# Designing a minibinder against a Fis family transcriptional regulator

The target was a Fis family transcriptional regulator from Cyanobacteriota, possibly a single domain of it.

Target sequence: MDPITLATIALTLIATKATEKVGEKIGEGAIASGKRLLEVLRRKSPDTVKRLEAAKNPEVIDAEIIEEVKQVAASDPEVQAAVDATAQAMQQQLGTVVNQTQLAEKIGILIQGGYNPITIDKFEV

Starting minibinder sequence: SKYYLVALFDGNFFYLPKKDKLDNPDEFVDAVFIIVLFRLLQKGFDVSKLSKKEKKILKKAIKKILKKEGDNFVDNIKSNIEEAAKEFLKLISQ

Computed backbone of the complex, before any changes:
């Protein structure tokens, strides 16, 4: 999982106050780094923080938010550094991204591309 | 962006396409189908022996819940995946 995605997961959990429910799954280091990143984002991109805080379900992350964090980090070295620190802390805490391609192969379904979309025609058996 | 990243079932992550970004809405059902099969695998179901009939039953269960939930499907994704898995298991036991 790439650094921007890892950092955005932490941001979403912290911004929505969901770390109390899953704090055992992301450690103190990831929470601390993610809080610092969120503080930097409040100064650099307050609209991004508003979107993060408005998430209805912290378990569902819109890829638009991931892309927005990527763009802000690409244009601001302070944001990029905070992203990298958060991503490093998160990489030690999370389980694996499910390889949906491997799962589909085990059950006879072919998933296309770097995800989006999955073809129904290839599943019809 | 054309997708969601969804954290489900003991820290596993799945890509889920946005329904309104798909040319064929049945592709959304197929994406959900994969996630439900992962949940069935966690429950001990042998997904490697899933027949064509059983795949159709699961697809119908997903479509039923998608129709019921409408615009709330993704917001309630965890409960909807669980309900689809339970509906499937009920239907194949008949």
């Amino acid at each position: 999982m790439d650094p921007i995605t890892l950092a955005t997961i932490a941001l979403t959990l912290i911004a929505t106050k969901a770390t109390e429910k899953v704090g055992e799954k992301i450690g103190e280091g990831a929470i601390a780094s993610g809080k610092r990143l969120l503080e930097v984002l409040r100064r650099k991109s307050p609209d991004t923080v508003k979107r993060l805080e408005a998430a209805k379900n912290p378990e569902v992350i819109d890829a638009e938010i991931i892309e927005e964090v990527k763009q802000v980090a690409a244009s601001d070295p302070e944001v990029q550094a905070a992203v990298d620190a958060t991503a490093q802390a998160m990489q030690q805490q999370l389980g694996t991204v499910v390889n949906q391609t491997q799962l589909a192969e085990k059950i006879g379904i072919l998933i296309q591309g770097g995800y989006n979309p999955i073809t129904i025609d290839k599943f019809e058996v | 962006s054309k997708y969601y990243l969804v954290a489900l079932f003991d820290g596993n992550f799945f890509y889920l396409p946005k329904k309104d970004k798909l040319d064929n809405p049945d592709e959304f059902v197929d994406a959900v189908f994969i996630i439900v099969l992962f949940r069935l695998l966690q429950k001990g179901f042998d997904v490697s022996k899933l027949s064509k009939k059983e795949k159709k039953i699961l697809k119908k269960a997903i479509k039923k819940i998608l129709k019921k939930e409408g615009d709330n499907f993704v917001d309630n994704i965890k409960s909807n995946i669980e309900e689809a898995a339970k509906e499937f298991l009920k239907l194949i036991s008949q």

All structures and outcomes described here were computed rather than measured, and remain unverified predictions.

## The binder's strands and first helix

Round 1 made the binder edit V6E, and the modelled interaction became much weaker. V6, in the first strand, had only grazed target E59 and V60, and the variant could not be placed reliably on the target. A negative charge near E59 may have been unwelcome, as may the loss of a strand-favouring valine.

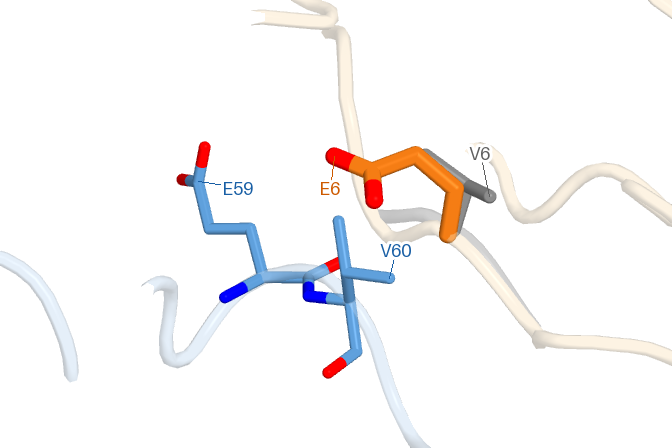
V6E beside target E59 and V60, with the old side chain in gray, the new one in orange and target residues in blue. The close-ups each come from a single predicted structure, whose polar contacts are dashed; the text counts only contacts that most of the models share.

L16A, in round 2, was expected to reduce affinity sharply. L16 lay in the second strand and had no persistent contact with the target, yet the alanine variant had no dependable binding position. Interface contacts do not explain this; the leucine perhaps supported the binder's own fold.

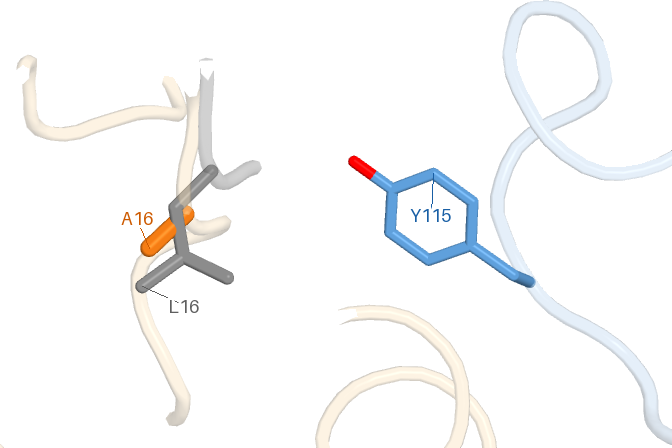
L16A near target Y115.

Round 3 introduced L5E, which weakened the modelled interaction. L5, in the first strand, had rested against target I9 and formed a backbone hydrogen bond with I61. The glutamate lost both contacts, touching target V60 and approaching the similarly charged D62. Binder V6 took over the bond to I61 and Y4 paired with target A63, suggesting that the strand had slipped by a residue to keep the charge out of a hydrophobic site.

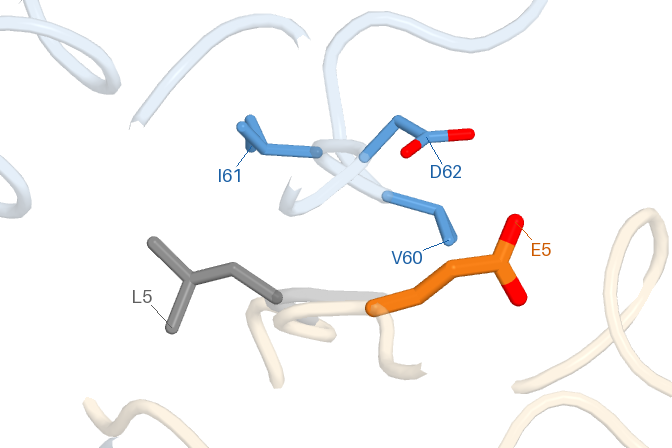
L5E with target V60, I61 and D62, the old binder superimposed on the new pose.

In round 4, L22Y/F38M was expected to reduce affinity. Loop position 22 made no lasting target contact with either side chain. In the first helix, F38 had lain against target V98 and L103, whereas methionine reached only L103, and the binder moved. Losing the broad aromatic surface may have mattered, although the two edits were not separated.

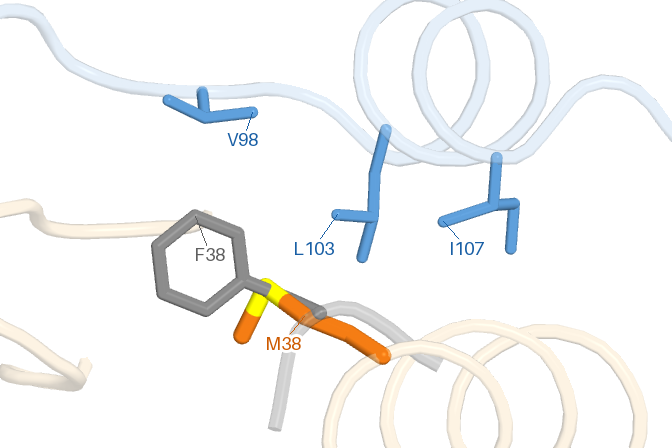
F38M with target V98, L103 and I107.

With P17E in round 5, the modelled interaction grew far weaker. This second-strand proline had only brushed target N116, and the variant's placement was uncertain. So marginal a contact explains little, but proline restricts the backbone and may have held the end of the strand in shape. The starting design remained the running best.

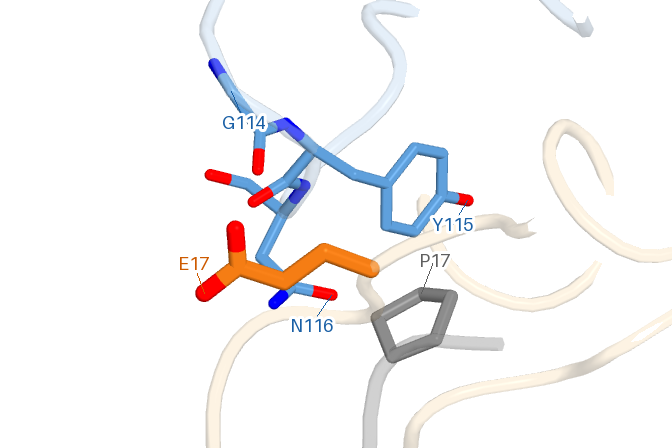
P17E near target G114, Y115 and N116, the variant superimposed on the earlier design's pose.

Round 6 combined Y15W/I34L, and the modelled interaction became stronger. In the second strand, W15 kept the tyrosine's backbone hydrogen bond to target Q100 and now lay against I66. In the first helix, I34 had touched target A104, while leucine also reached Q100 and L103. Binder F13 gained a backbone bond with target T96 as well. Fuller hydrophobic coverage plausibly helped, though neither edit could be credited alone. Both were carried forward.

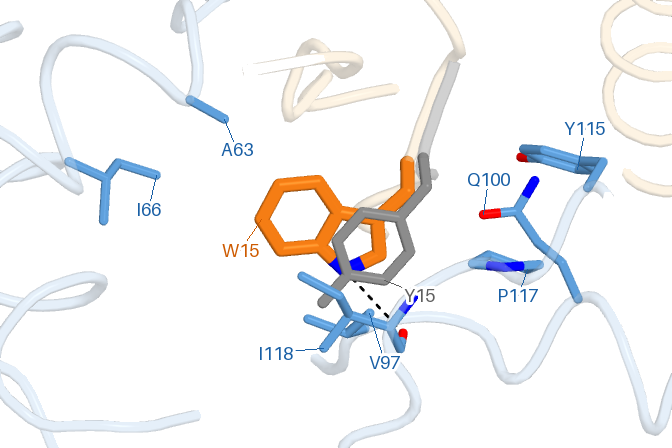
Y15W among target residues including I66, V97 and Q100.

## The acidic patch and the loops beside it

A7R/F13Y, in round 7, was expected to enhance affinity. The first-strand arginine preserved alanine's contacts with target V22 and E59, including the backbone bond to E59, and added salt bridges to E24 and E59. Binder K78 also formed a salt bridge with E59. In the second strand, Y13 retained its backbone bonds to target T96 and V98 and its contacts with M1, I9 and V97, but no longer touched V22 or L94. Charge complementarity was a likely contributor, although it was not isolated. This variant became the running best.

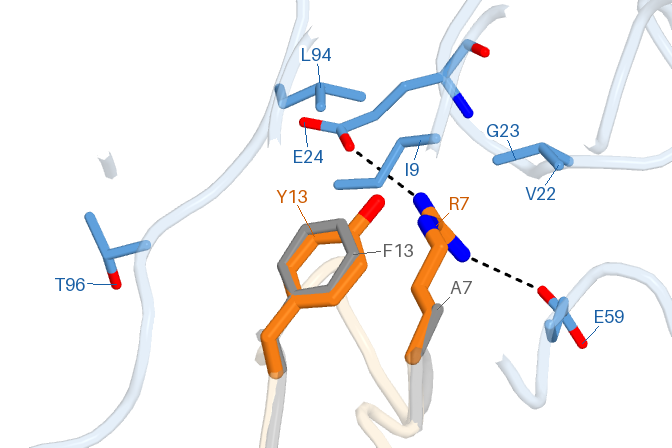
A7R and F13Y with target residues including I9, V22, E24, E59 and T96.

Round 8 brought D30S/D75G and a much weaker modelled interaction. D30, in the first helix, had no regular target contact in the running best. D75, in the third, had formed a salt bridge with target K56 and a backbone hydrogen bond to N57. The variant yielded no reliable complex. Glycine removed the charge and may have loosened the helix, but a contribution from D30S could not be excluded.

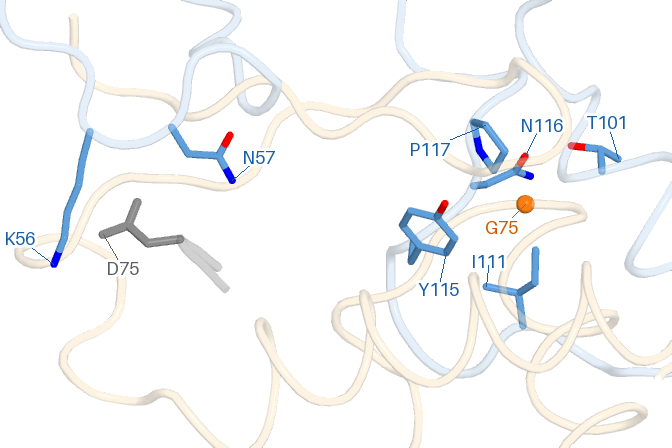
D75G with target residues including K56 and N57, the variant superimposed on the earlier design's pose.

## The side chains along the paired strands

The edits of round 9, L5V/E27K, were expected to reduce affinity. V5 maintained the backbone bond to target I61 but lost leucine's contact with I9. The binder shifted, and its W15 left target I66. Position 27, in the first helix, only skimmed the target before and after the charge reversal. Valine was probably too short for its site, though the lysine may also have played a part.

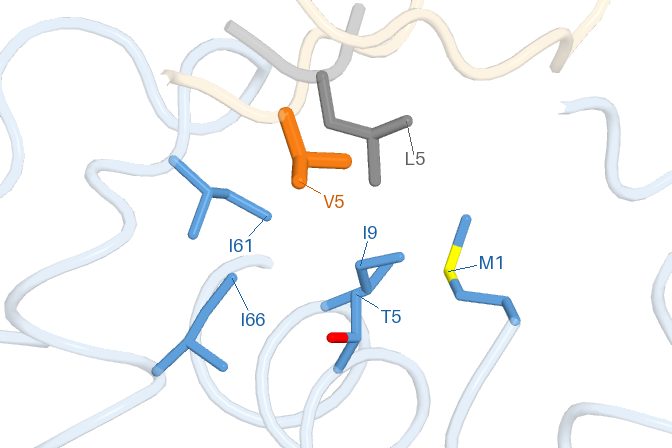
L5V among target M1, T5, I9, I61 and I66.

R7K/W15Y left the modelled interaction essentially unchanged in round 10. K7 kept the salt bridge to target E24 and the backbone bond to E59, while giving up the E59 salt bridge and the V22 contact. Y15 touched target V97 in place of I66 and still bonded to Q100. Conserving a positive charge and an aromatic ring apparently sufficed. The running best retained R7 and W15.

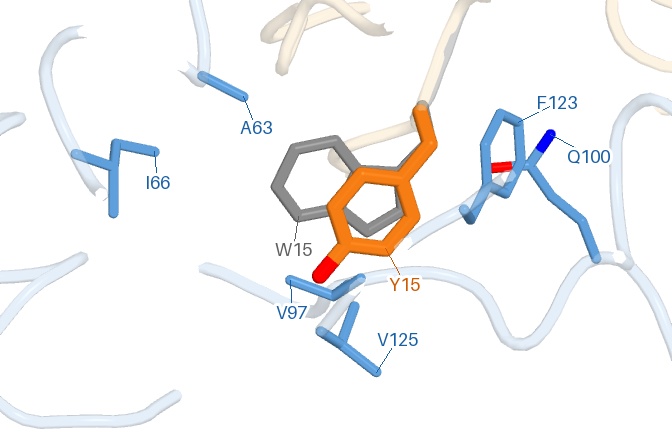
W15Y with target residues including I66, V97, Q100 and F123.

Round 11 tested R7L alone, an edit expected to reduce affinity greatly. Leucine made only glancing contact with target E59 and V60, losing arginine's salt bridges and backbone bond. The strand appeared to slip again, with binder Y4 replacing Y3 as the partner of target A63. Since alanine had maintained the pairing earlier, lost charge was probably only part of the cause; a bulky nonpolar group seemed ill suited to this acidic patch.

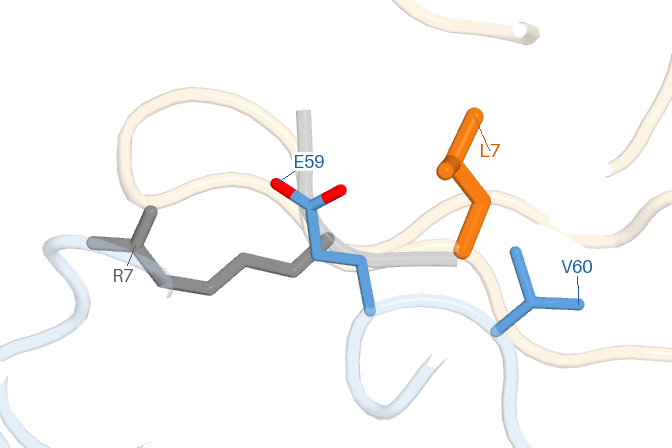
R7L beside target E59 and V60, the old binder superimposed on the new pose.

In round 12, L5Y/L34Y made the modelled interaction far weaker. Y5 still paired with target I61 but lay against T5, I66 and V97 instead of I9. Y34 retained target L103 and lost Q100 and A104. As the binder moved, F14 parted from target Q100 and W15 from I66. One or both rings may have been too large for spaces that leucine had filled.

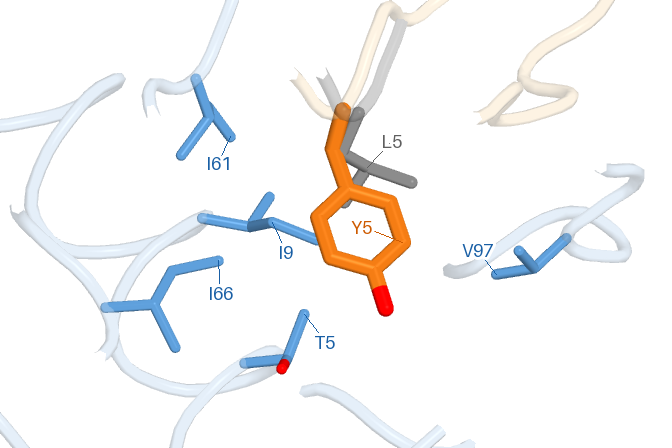
L5Y among target T5, I9, I61, I66 and V97.

A large reduction in affinity was also expected from L5W/V74M in round 13. W5 kept the backbone bond to target I61 and reached M1, T5, V97 and F123, but not I9. Position 74, in the third helix, touched target V60 with either side chain. The binder was displaced, and its R7 lost the salt bridge to target E24. The tryptophan's wider reach may have come at the expense of the surrounding fit, although V74M was not tested separately.

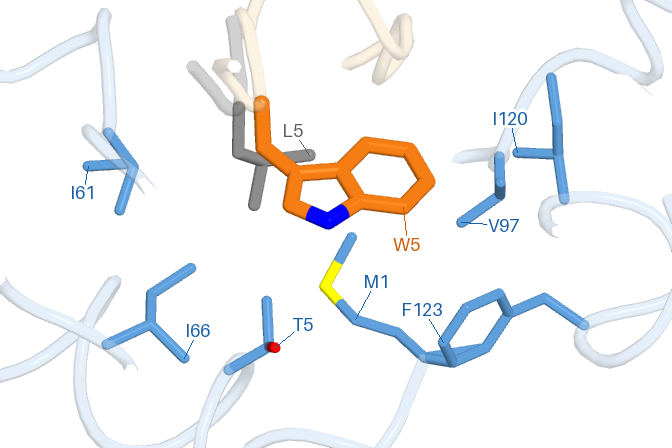
L5W with target residues including M1, T5, V97 and F123.

Round 14 paired Y3I/Y13T, and the modelled interaction weakened markedly. In the first strand, I3 preserved the backbone bond to target A63 and rested against that residue, but lost tyrosine's contacts with Y115 and F123. T13 touched only target M1, losing I9, V97 and the backbone bonds to T96 and V98. The binder shifted, and R7 no longer formed a salt bridge with target E59. Loss of the second strand's anchorage offered a plausible explanation.

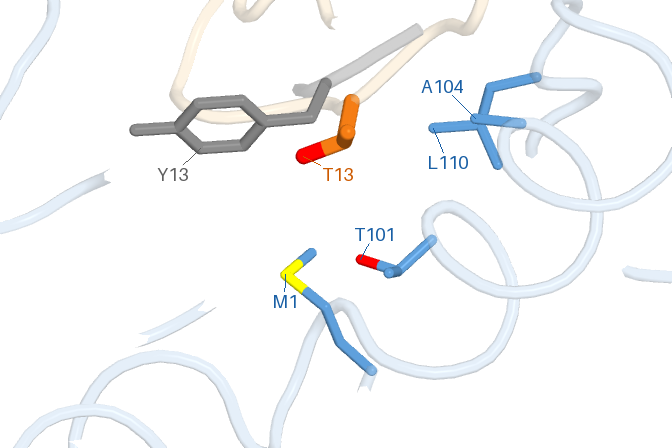
Y13T with target M1, T101, A104 and L110, the old binder superimposed on the new pose.

Y3V/W15Q, in round 15, was expected to leave affinity about the same. V3 and Q15 kept their backbone bonds to target A63 and Q100, respectively, while the former rings' contacts with I66, Y115 and F123 disappeared. Binder S1 made additional contact with target E67. Both rings thus seemed dispensable, which pointed towards position 13 as the more likely source of the previous round's loss. Neither edit was kept.

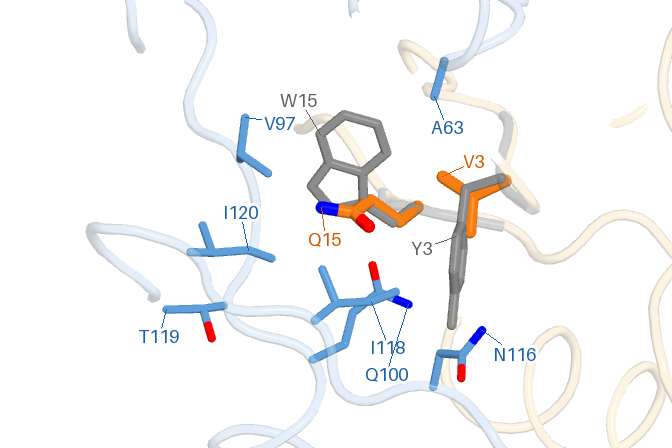
Y3V and W15Q with target residues including A63, V97 and Q100.

## The helical face and the adjoining strands

Round 16 introduced L41Q/V47I with no appreciable change in the modelled interaction. L41, in the first helix, had been only marginally in touch with target L103, and glutamine made no consistent contact. In the following loop, isoleucine met target I107 just as valine had. Little was gained or lost at the interface, and the running best stood.

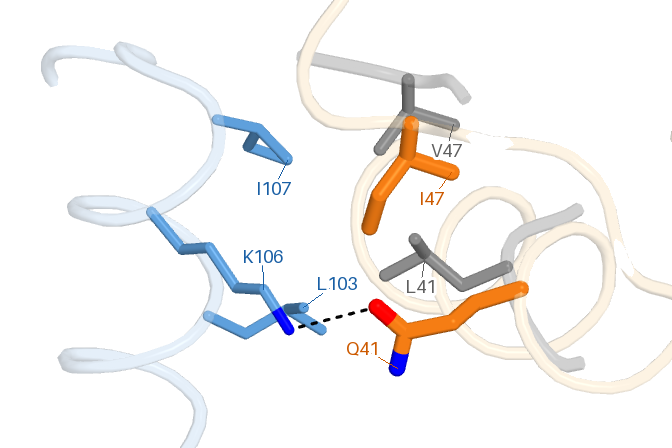
L41Q and V47I near target L103, K106 and I107.

The single edit F14M was expected to enhance affinity in round 17. This second-strand phenylalanine had lain against target V98 and Q100; methionine kept both and also reached L103. The binder settled differently, with L5 now resting against target I61 and S1 hydrogen bonding to D62 and the E64 backbone instead of E67. Binder W15 lost its bond to target Q100. The flexible methionine probably fitted between the target's loop and helix better than a rigid ring. F14M joined the running best.

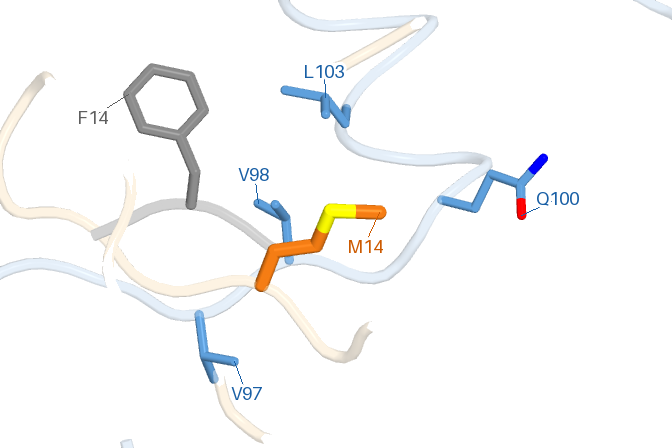
F14M with target V97, V98, Q100 and L103.

In round 18, L5I/N12Y weakened the modelled interaction. I5 retained the backbone bond to target I61 and contact with I66, but traded side-chain contacts with I9 and I61 for T5. In the second strand, Y12 lay against target T96 and V98, giving up asparagine's hydrogen bond to the T96 backbone. The binder moved, breaking the salt bridge between its D10 and target K106 and separating M14 from target L103. Either isoleucine's different branching or the lost hydrogen bond could have been responsible.

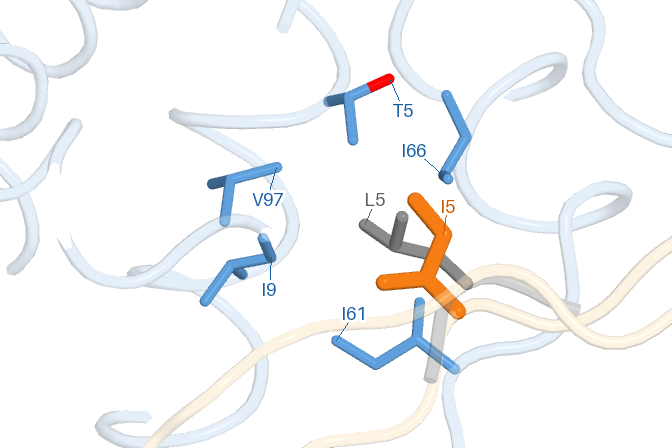
L5I among target T5, I9, I61, I66 and V97.

## The overall interface

The best design was that of round 17, carrying A7R/F13Y/F14M/Y15W/I34L. Its complex was modelled with confidence, and its predicted interaction was much stronger than that of the starting design.

Final sequence: SKYYLVRLFDGNYMWLPKKDKLDNPDEFVDAVFLIVLFRLLQKGFDVSKLSKKEKKILKKAIKKILKKEGDNFVDNIKSNIEEAAKEFLKLISQ

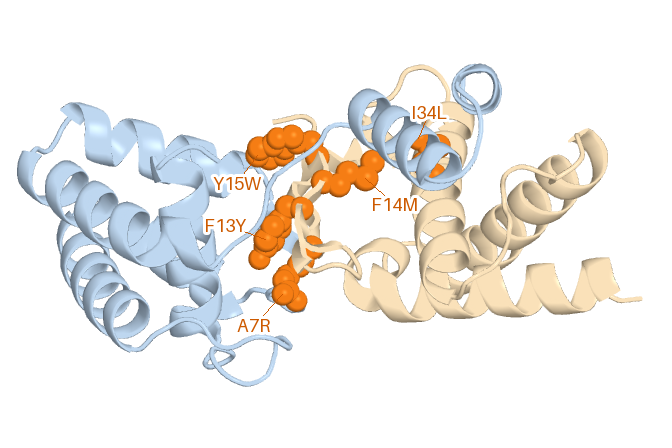
The whole final complex, with the target in pale blue, the binder in pale orange and side chains that differ from the start as orange spheres.

The predictions favour a binder that pairs backbones with two stretches of this target: E59 to A63 through its first strand, and T96 to V98 through its second. At binder position 5 they favour leucine, which fitted against target I9, I61 and I66. Every replacement lost I9 and fared worse, although only glutamate was tested alone. Position 7 is best given arginine or lysine, facing target E24 and E59. Position 13 appears to need an aromatic ring against target M1, I9 and V97, while position 14 favours methionine over phenylalanine beside V98, Q100 and L103.

Against the target helix spanning Q100 to I111, the favoured design presents hydrophobic side chains, notably L34 and F38. Around the edges, it sets D10 against target K106, K18 against D62 and K78 against E59, with D75 beside K56 and N57. Positions 3 and 15 appear tolerant of smaller side chains.

The predictions argue against glutamate at binder positions 5 and 6 and leucine at position 7. Less directly, they discourage large rings at 5 and 34, a small residue at 13 and glycine at 75. They also favour keeping L16 and P17, whose replacement was costly even though they made little or no contact with the target.